Mutational analysis of a minibinder against a Cupriavidus DUF6471 domain-containing protein

The target is a DUF6471 domain-containing protein from Cupriavidus.

Target sequence: MAHTDTAWTRLAARTARGLLARKGCAFQELAASLSAMGISESFRGAESKVQRGTFTFAYFLAILKAVGGECSQQWKHFIDSEDAWEVAASHVILHEINSQGLNIQDLSGHLERFGISLNPDRLVTQLSSGQFPFTLLLQLALVVPIADLSRFVDQCDILEAAGTADTGIDVAERARRSGHSKRTQRIP

Starting binder sequence: MKAAKVAIAKVEKIVEKVVKEKLSAEEIYKELMKLKKDLKKKFGSNKFIDEHIDYIYLFLSRQ

Backbone model:
Amino acid sequence: MAHTDTAWTRLAARTARGLLARKGCAFQELAASLSAMGISESFRGAESKVQRGTFTFAYFLAILKAVGGECSQQWKHFIDSEDAWEVAASHVILHEINSQGLNIQDLSGHLERFGISLNPDRLVTQLSSGQFPFTLLLQLALVVPIADLSRFVDQCDILEAAGTADTGIDVAERARRSGHSKRTQRIP
Amino acid sequence: MKAAKVAIAKVEKIVEKVVKEKLSAEEIYKELMKLKKDLKKKFGSNKFIDEHIDYIYLFLSRQ
């Protein structure tokens, strides 16, 4: 990936920084807490990952636990499993996708309408393994309700990030025009 | 903990197989139930891992 400075990575970075600021947690303290939890991390490493916004959703969940951030009982259920942050990440997102009865073609097709082209096969692998960036979670929030995410980022900021990829076009209007359900044959 | 790490690695391989070979829902079920059984034999029962595998089955079988 040649681009680590996108509307999405900037939103991801802002989201994590906001959480740290609300909890009064400096990067040195974060690195120490993550290390105490078995996630080897230096001050510089933590700062770099957060500031670049390229961290994984699993890493964000680890931060959330490290700083004692508030989340629903559902996320807490997944986060309290030890040493399995990728499992927790996968659990969280698959719970939401399965609850909506969505399949991978629905997700990919809906994202395409926001100008986000993701390979469905790679998406399946990423979501199932829990090895995906937080930016992918933010993008998925365009098409999957992720109730707990609103604790950390406003939906309007997610829509704004999506709109930055398309000059002069209303993302919501484009999604409505492209979202005709006639061509999908989803199994509920 | 060690069970979760092994589960992640084996899930990745099963998902790659599902995608590459375009496995049917029945074939996906057999692969994932075998994984559950193998993990239970090696590490004992783990409800979190079992739930995760169930979520993966639901997700994969909806293709």

All structures and outcomes below are computed predictions, and none is a laboratory measurement.

The first candidate introduces p.Glu12Leu and p.Phe59Trp into the starting binder, and predicted affinity falls sharply. Leu12, in binder helix 1, meets target Ser129 as glutamate does. In binder helix 3, Phe59 occupies a hydrophobic patch of target Leu94, Ile97, Ile104, Val124 and Leu127. Tryptophan keeps these neighbors and hydrogen bonds to target Ser128, but the backbone bond to target Asn98 disappears. The larger ring may displace the helix, although neither mutation is tested alone.

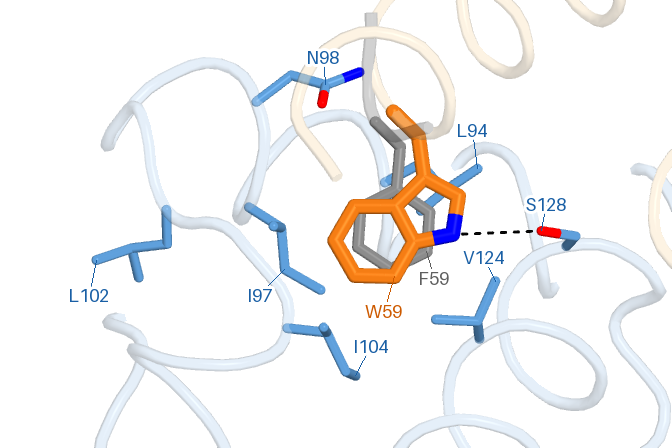
Binder p.Phe59Trp near target Leu94, Ile97 and Ser128, with the old side chain gray, the new one orange and target residues blue. Throughout, dashed lines are the polar contacts of just the one model drawn; the discussion ignores those that don't recur across predictions.

Pairing p.Phe48Leu with p.Glu51Gln leaves predicted affinity essentially unchanged. Leu48, in binder helix 3, retains the contact with target Ser81 and also reaches target His77 and Phe78. Binder Gln51 gives up the glutamate's hydrogen bond to target His77. Gain and loss may cancel, or both may matter little, and the starting design remains the current lead.

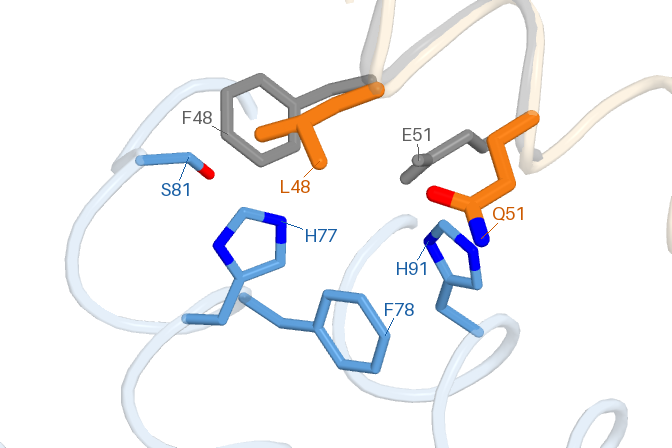
Binder p.Phe48Leu and p.Glu51Gln with target His77, Phe78, Ser81 and His91.

The candidate carrying p.Phe59Ile and p.Arg62His greatly underperforms in silico. It cannot be placed reliably on the target, so its contacts are unknown. The mutations remove both the aromatic ring facing the hydrophobic patch and the binder's loop arginine, which hydrogen bonds to target Asn98 and lies along target Gly101 and Asn103. The shorter replacements may fail to reach these partners.

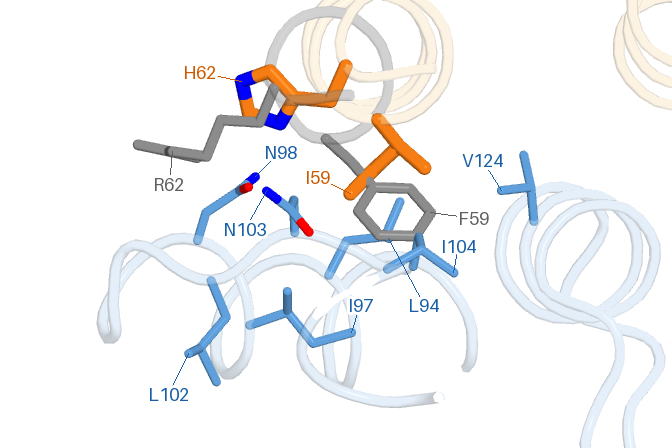
Binder p.Phe59Ile and p.Arg62His with target Leu94, Ile97, Asn98 and Asn103.

With p.Ile8Phe and p.Leu60Asn, predicted affinity decreases steeply. Phe8, in binder helix 1, rests against target Val87 just as isoleucine does. Binder Asn60 forms a hydrogen bond to target Ser128, which leucine only grazes. However, binder Val11 loses target Ser128 and binder Val15 loses target Val124, suggesting a disturbance of helix 1 that the new polar contact cannot repay.

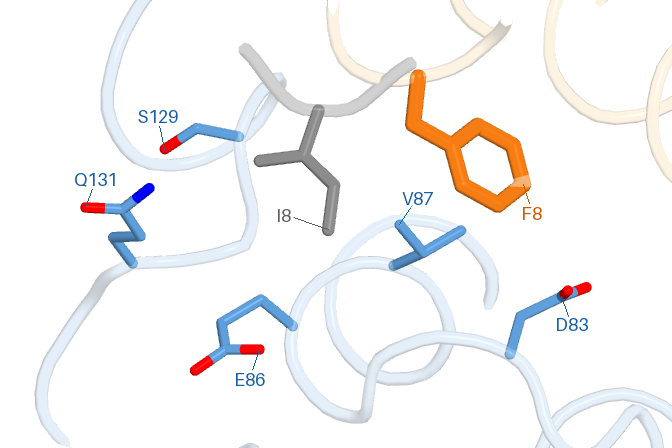
Binder p.Ile8Phe beside target Glu86, Val87 and Ser129.

The combination of p.Phe48Lys and p.His52Tyr greatly outperforms the current lead in silico. Binder Lys48 keeps the contact with target Ser81. Tyr52, in binder helix 3, preserves the histidine's packing against target Val87, Ser90 and His91 and adds a hydrogen bond to the backbone of target Ser128. The longer, hydroxyl-tipped ring plausibly helps by bridging these two stretches of the target, though lysine may also contribute. Both mutations are carried forward.

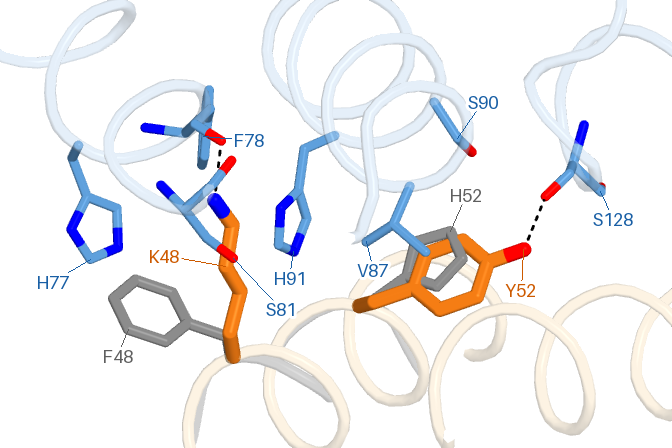
Binder p.His52Tyr and p.Phe48Lys with target Ser81, Val87, Ser90, His91 and Ser128.

Adding p.Lys2Arg and p.Glu12Tyr is computed to be roughly neutral. Binder position 2 makes no lasting contact with either side chain. Binder Tyr12 leans on target Thr125 in place of Ser129, while binder Arg62 loses its hydrogen bond to target Asn98. That bond and the charge at position 12 thus appear dispensable here. Neither mutation is retained.

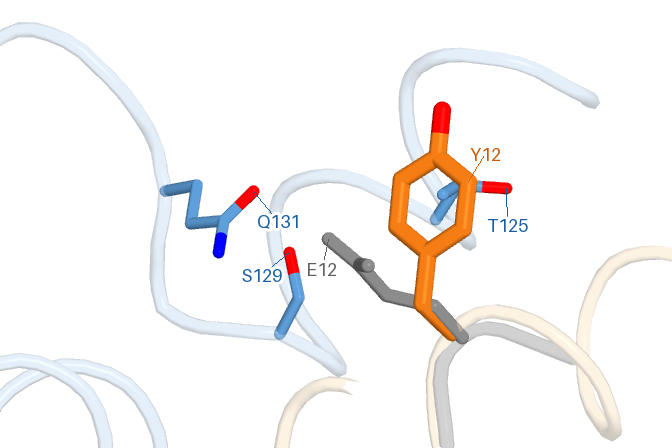
Binder p.Glu12Tyr near target Thr125, Ser129 and Gln131.

When p.Tyr52Ala accompanies p.Arg62Tyr, predicted affinity falls by a wide margin. No dependable arrangement of the complex emerges, so only the former contacts can guide interpretation. Alanine cannot cover target Val87, Ser90 and His91 as a ring does, and tyrosine may follow the target loop from Gly101 to Asn103 less readily than flexible arginine. Either change could be responsible.

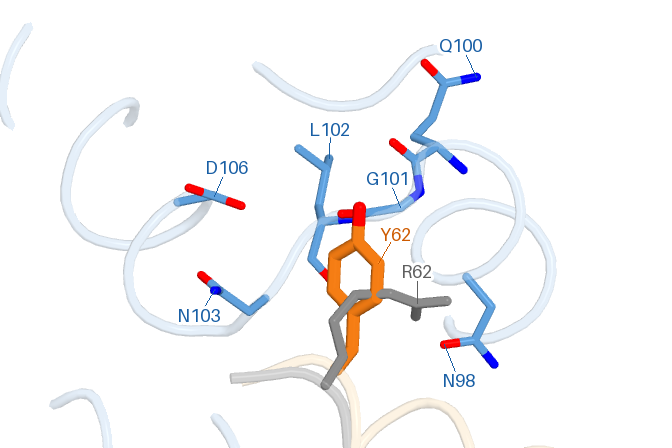
Binder p.Arg62Tyr, laid onto the earlier design's pose, with target Asn98, Gly101, Leu102 and Asn103.

A candidate bearing p.Ala4Ser and p.Lys48Gly performs on a par with the current lead in silico. Ser4, in binder helix 1, extends the alanine's contact with target Ala84 to Asp83 and hydrogen bonds to the Ala84 backbone. Binder Gly48 loses target Ser81, while binder Asn46 gains a hydrogen bond to target Asp83. The lysine seems inessential, unless these new bonds mask its loss. The current lead is kept.

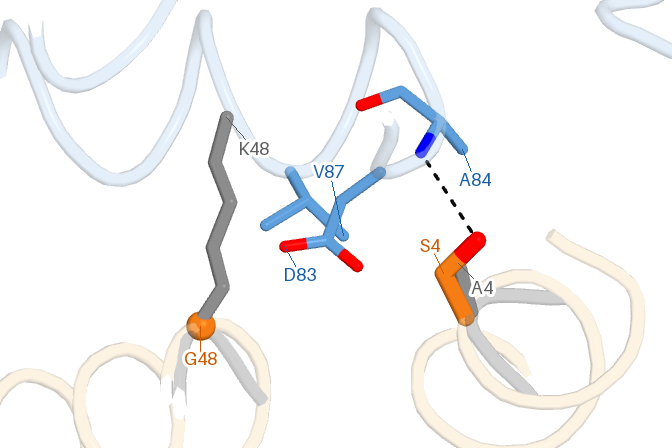
Binder p.Lys48Gly and p.Ala4Ser with target Asp83, Ala84 and Val87, the old binder laid onto the new pose.

Together, p.Glu51Asp and p.Tyr55Trp are computed to be unfavorable. The shorter binder Asp51 loses the hydrogen bond to target His77 and only brushes target His91. Trp55, in binder helix 3, still lies against target His91, Leu94 and His95, but lacks the tyrosine's contact with target Phe78 and its hydrogen bonds to target His95 and Asn98. Poorer polar pairing or awkward bulk could explain the decline.

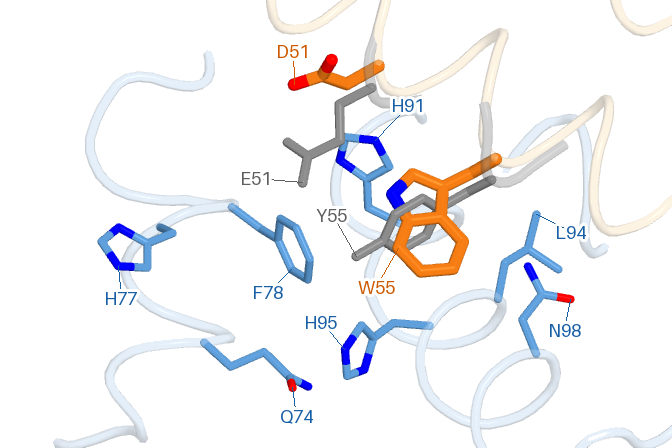
Binder p.Tyr55Trp and p.Glu51Asp with target His77, Phe78, His91 and His95.

Combining p.Lys48Gln with p.Glu51Asp makes predicted affinity decrease. Binder Gln48 stays against target Ser81 and adds hydrogen bonds to it and to target His91, whereas binder Asp51 again misses target His77. Aspartate is common to this candidate and the previous one, which makes it a suspect. The lost bond is an incomplete explanation, however, because the Gln51 candidate loses it without a net penalty.

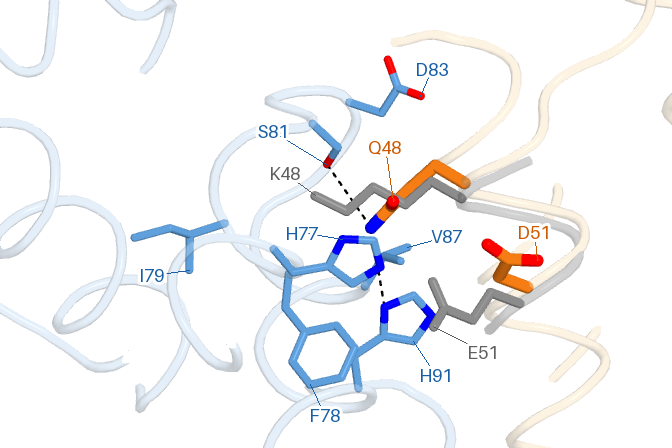
Binder p.Lys48Gln and p.Glu51Asp near target His77, Ser81 and His91.

The mutations p.Ile56Phe and p.Arg62Ser are jointly computed to be strongly unfavorable. Ile56, in binder helix 3, touches target Leu94 and Ser128; phenylalanine keeps only the latter, and binder Tyr55 also loses target Leu94. Binder Ser62 scarcely reaches the target loop that arginine covers and makes no bond to target Asn98. The ring may hold the helix away from the surface while serine leaves the binder's end unsupported.

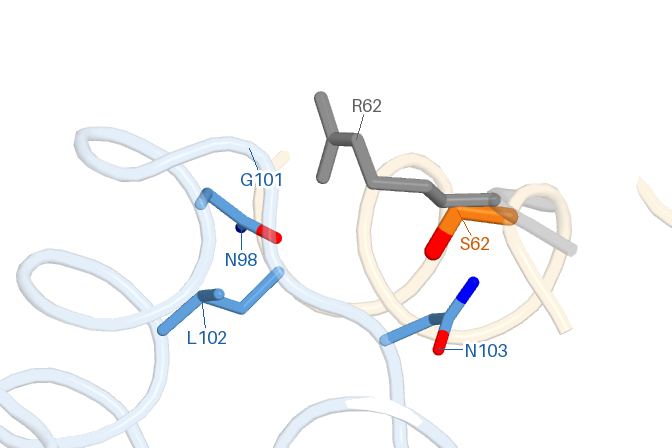
Binder p.Arg62Ser beside target Asn98, Gly101, Leu102 and Asn103.

After p.Ile8Met and p.Tyr55Ala, predicted affinity stays about level. Binder Met8 retains target Glu86 and Val87 but releases target Ser129. Binder Ala55 sheds the tyrosine's contacts with target Phe78, His91, Leu94 and His95, keeping only the backbone hydrogen bond to target Asn98. Despite its broad footprint, the tyrosine side chain apparently contributes little, unless methionine compensates. The current lead is unchanged.

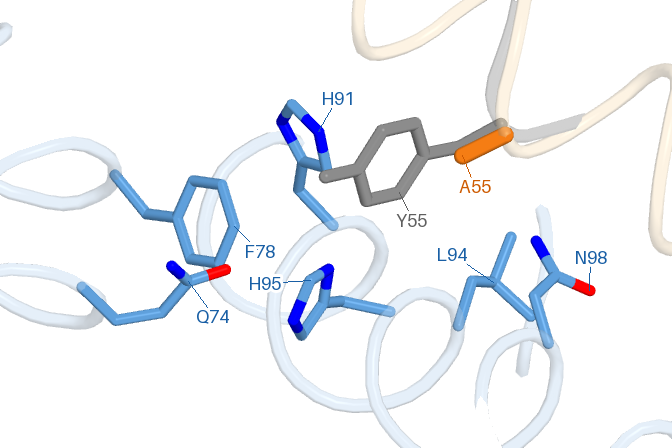
Binder p.Tyr55Ala with target Phe78, His91, Leu94, His95 and Asn98.

At the same positions, p.Ile8Val and p.Tyr55Pro give a candidate that severely underperforms in silico. Binder Val8 keeps target Glu86 but loses target Val87 and Ser129. Binder Pro55 makes the same backbone bond as alanine, so its contacts do not explain the difference. Proline lacks an amide hydrogen and may distort helix 3, consistent with binder Tyr52 losing target Ser90, although the smaller valine may share the blame.

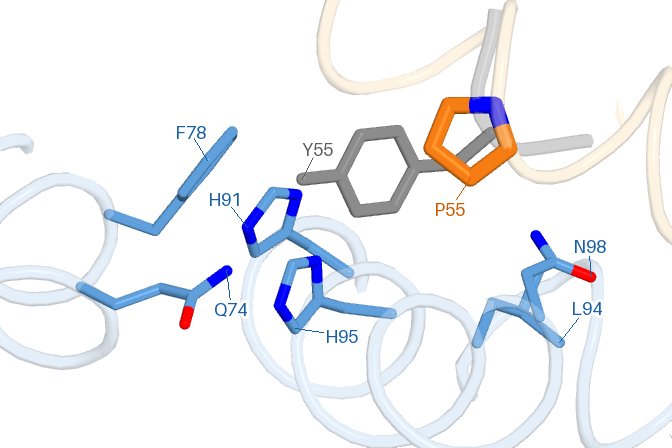
Binder p.Tyr55Pro with target His91, Leu94, His95 and Asn98.

With p.Tyr52Trp and p.Leu58Glu, predicted affinity rises. Binder Trp52 still covers target Val87, Ser90 and His91, exchanging the bonds to target His91 and Ser128 for one to Ser90. Glu58, in binder helix 3, settles against target Asn98, which leucine hardly reaches, and binder Phe59 gains target Leu107. A broad indole with its own hydrogen bond donor may suit this partly polar surface, as may glutamate beside asparagine, but their effects are not separated. Both mutations join the current lead.

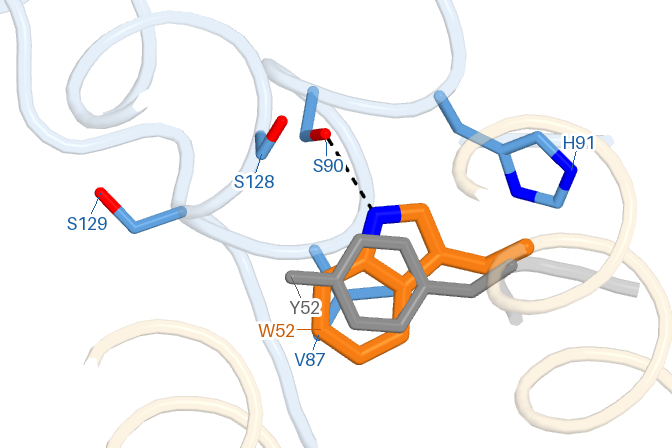
Binder p.Tyr52Trp near target Val87, Ser90, His91 and Ser128.

Introducing p.Ile56Ser and p.Phe59Tyr is computed to be unfavorable. Binder Ser56 loses the isoleucine's contact with target Ser128. Binder Tyr59 keeps target Leu94, Ile97 and Val124 but no longer meets target Leu107 or Leu127. A hydroxyl probably fits poorly in this hydrophobic patch, and the small, polar serine may loosen the adjacent packing.

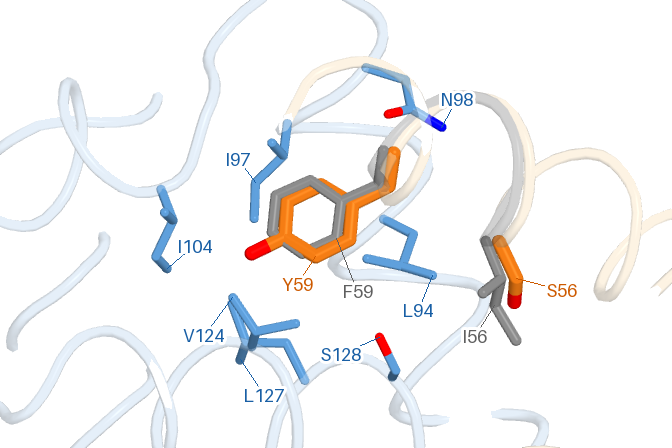
Binder p.Phe59Tyr and p.Ile56Ser with target Leu94, Ile97, Val124, Leu127 and Ser128.

For p.Trp52Ser combined with p.Phe59Tyr, predicted affinity decreases drastically. The binder's placement is too uncertain to assign contacts. Serine removes the ring that covers target Val87, Ser90 and His91. Because Tyr59 accompanies a milder decline in the preceding candidate, losing binder Trp52 is the likely source of the additional cost.

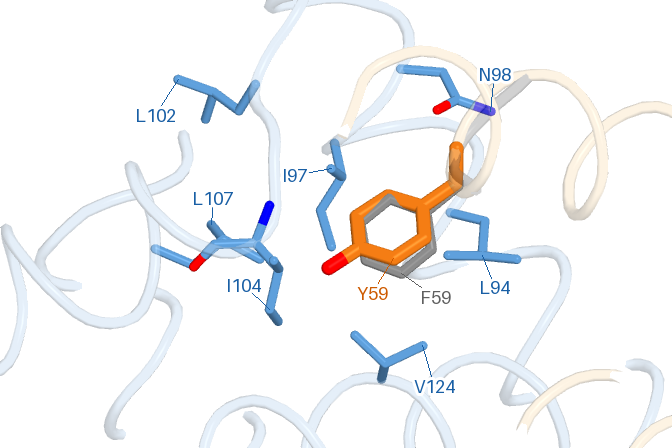
Binder p.Phe59Tyr, laid onto the earlier design's pose, with target Leu94, Ile97, Leu107 and Val124.

The best design overall carries p.Phe48Lys, p.His52Trp and p.Leu58Glu relative to the starting binder, which it greatly outperforms in silico, and its interface is predicted with confidence.

Final binder sequence: MKAAKVAIAKVEKIVEKVVKEKLSAEEIYKELMKLKKDLKKKFGSNKKIDEWIDYIYEFLSRQ

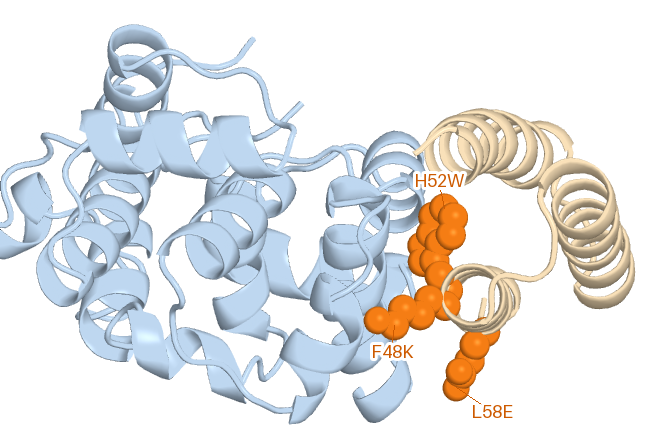
The whole final complex, with the target pale blue, the binder pale orange and the side chains differing from the start as orange spheres.

The predictions favor a binder that presents two aromatic anchors from helix 3. Binder position 52 does best with a large ring able to donate a hydrogen bond, tryptophan or tyrosine, over target Val87, Ser90 and His91. Binder position 59 does best with phenylalanine against the hydrophobic patch around target Leu94, Ile97 and Val124. Beyond the helix, binder Arg62 follows target Asn98 and the adjoining loop, and every candidate replacing it greatly underperforms in silico. These assignments are inferences, since all mutations come in pairs.

Around the anchors, the predictions favor keeping binder Ile56 and Glu51, with Glu58 beside target Asn98 and isoleucine or methionine at binder position 8 against target Val87. Binder position 48 accepts varied side chains, and position 55 tolerates alanine. The binder changes that the predictions suggest avoiding are small residues at 52; tryptophan, isoleucine or tyrosine at 59; phenylalanine or serine at 56; aspartate at 51; and proline within helix 3.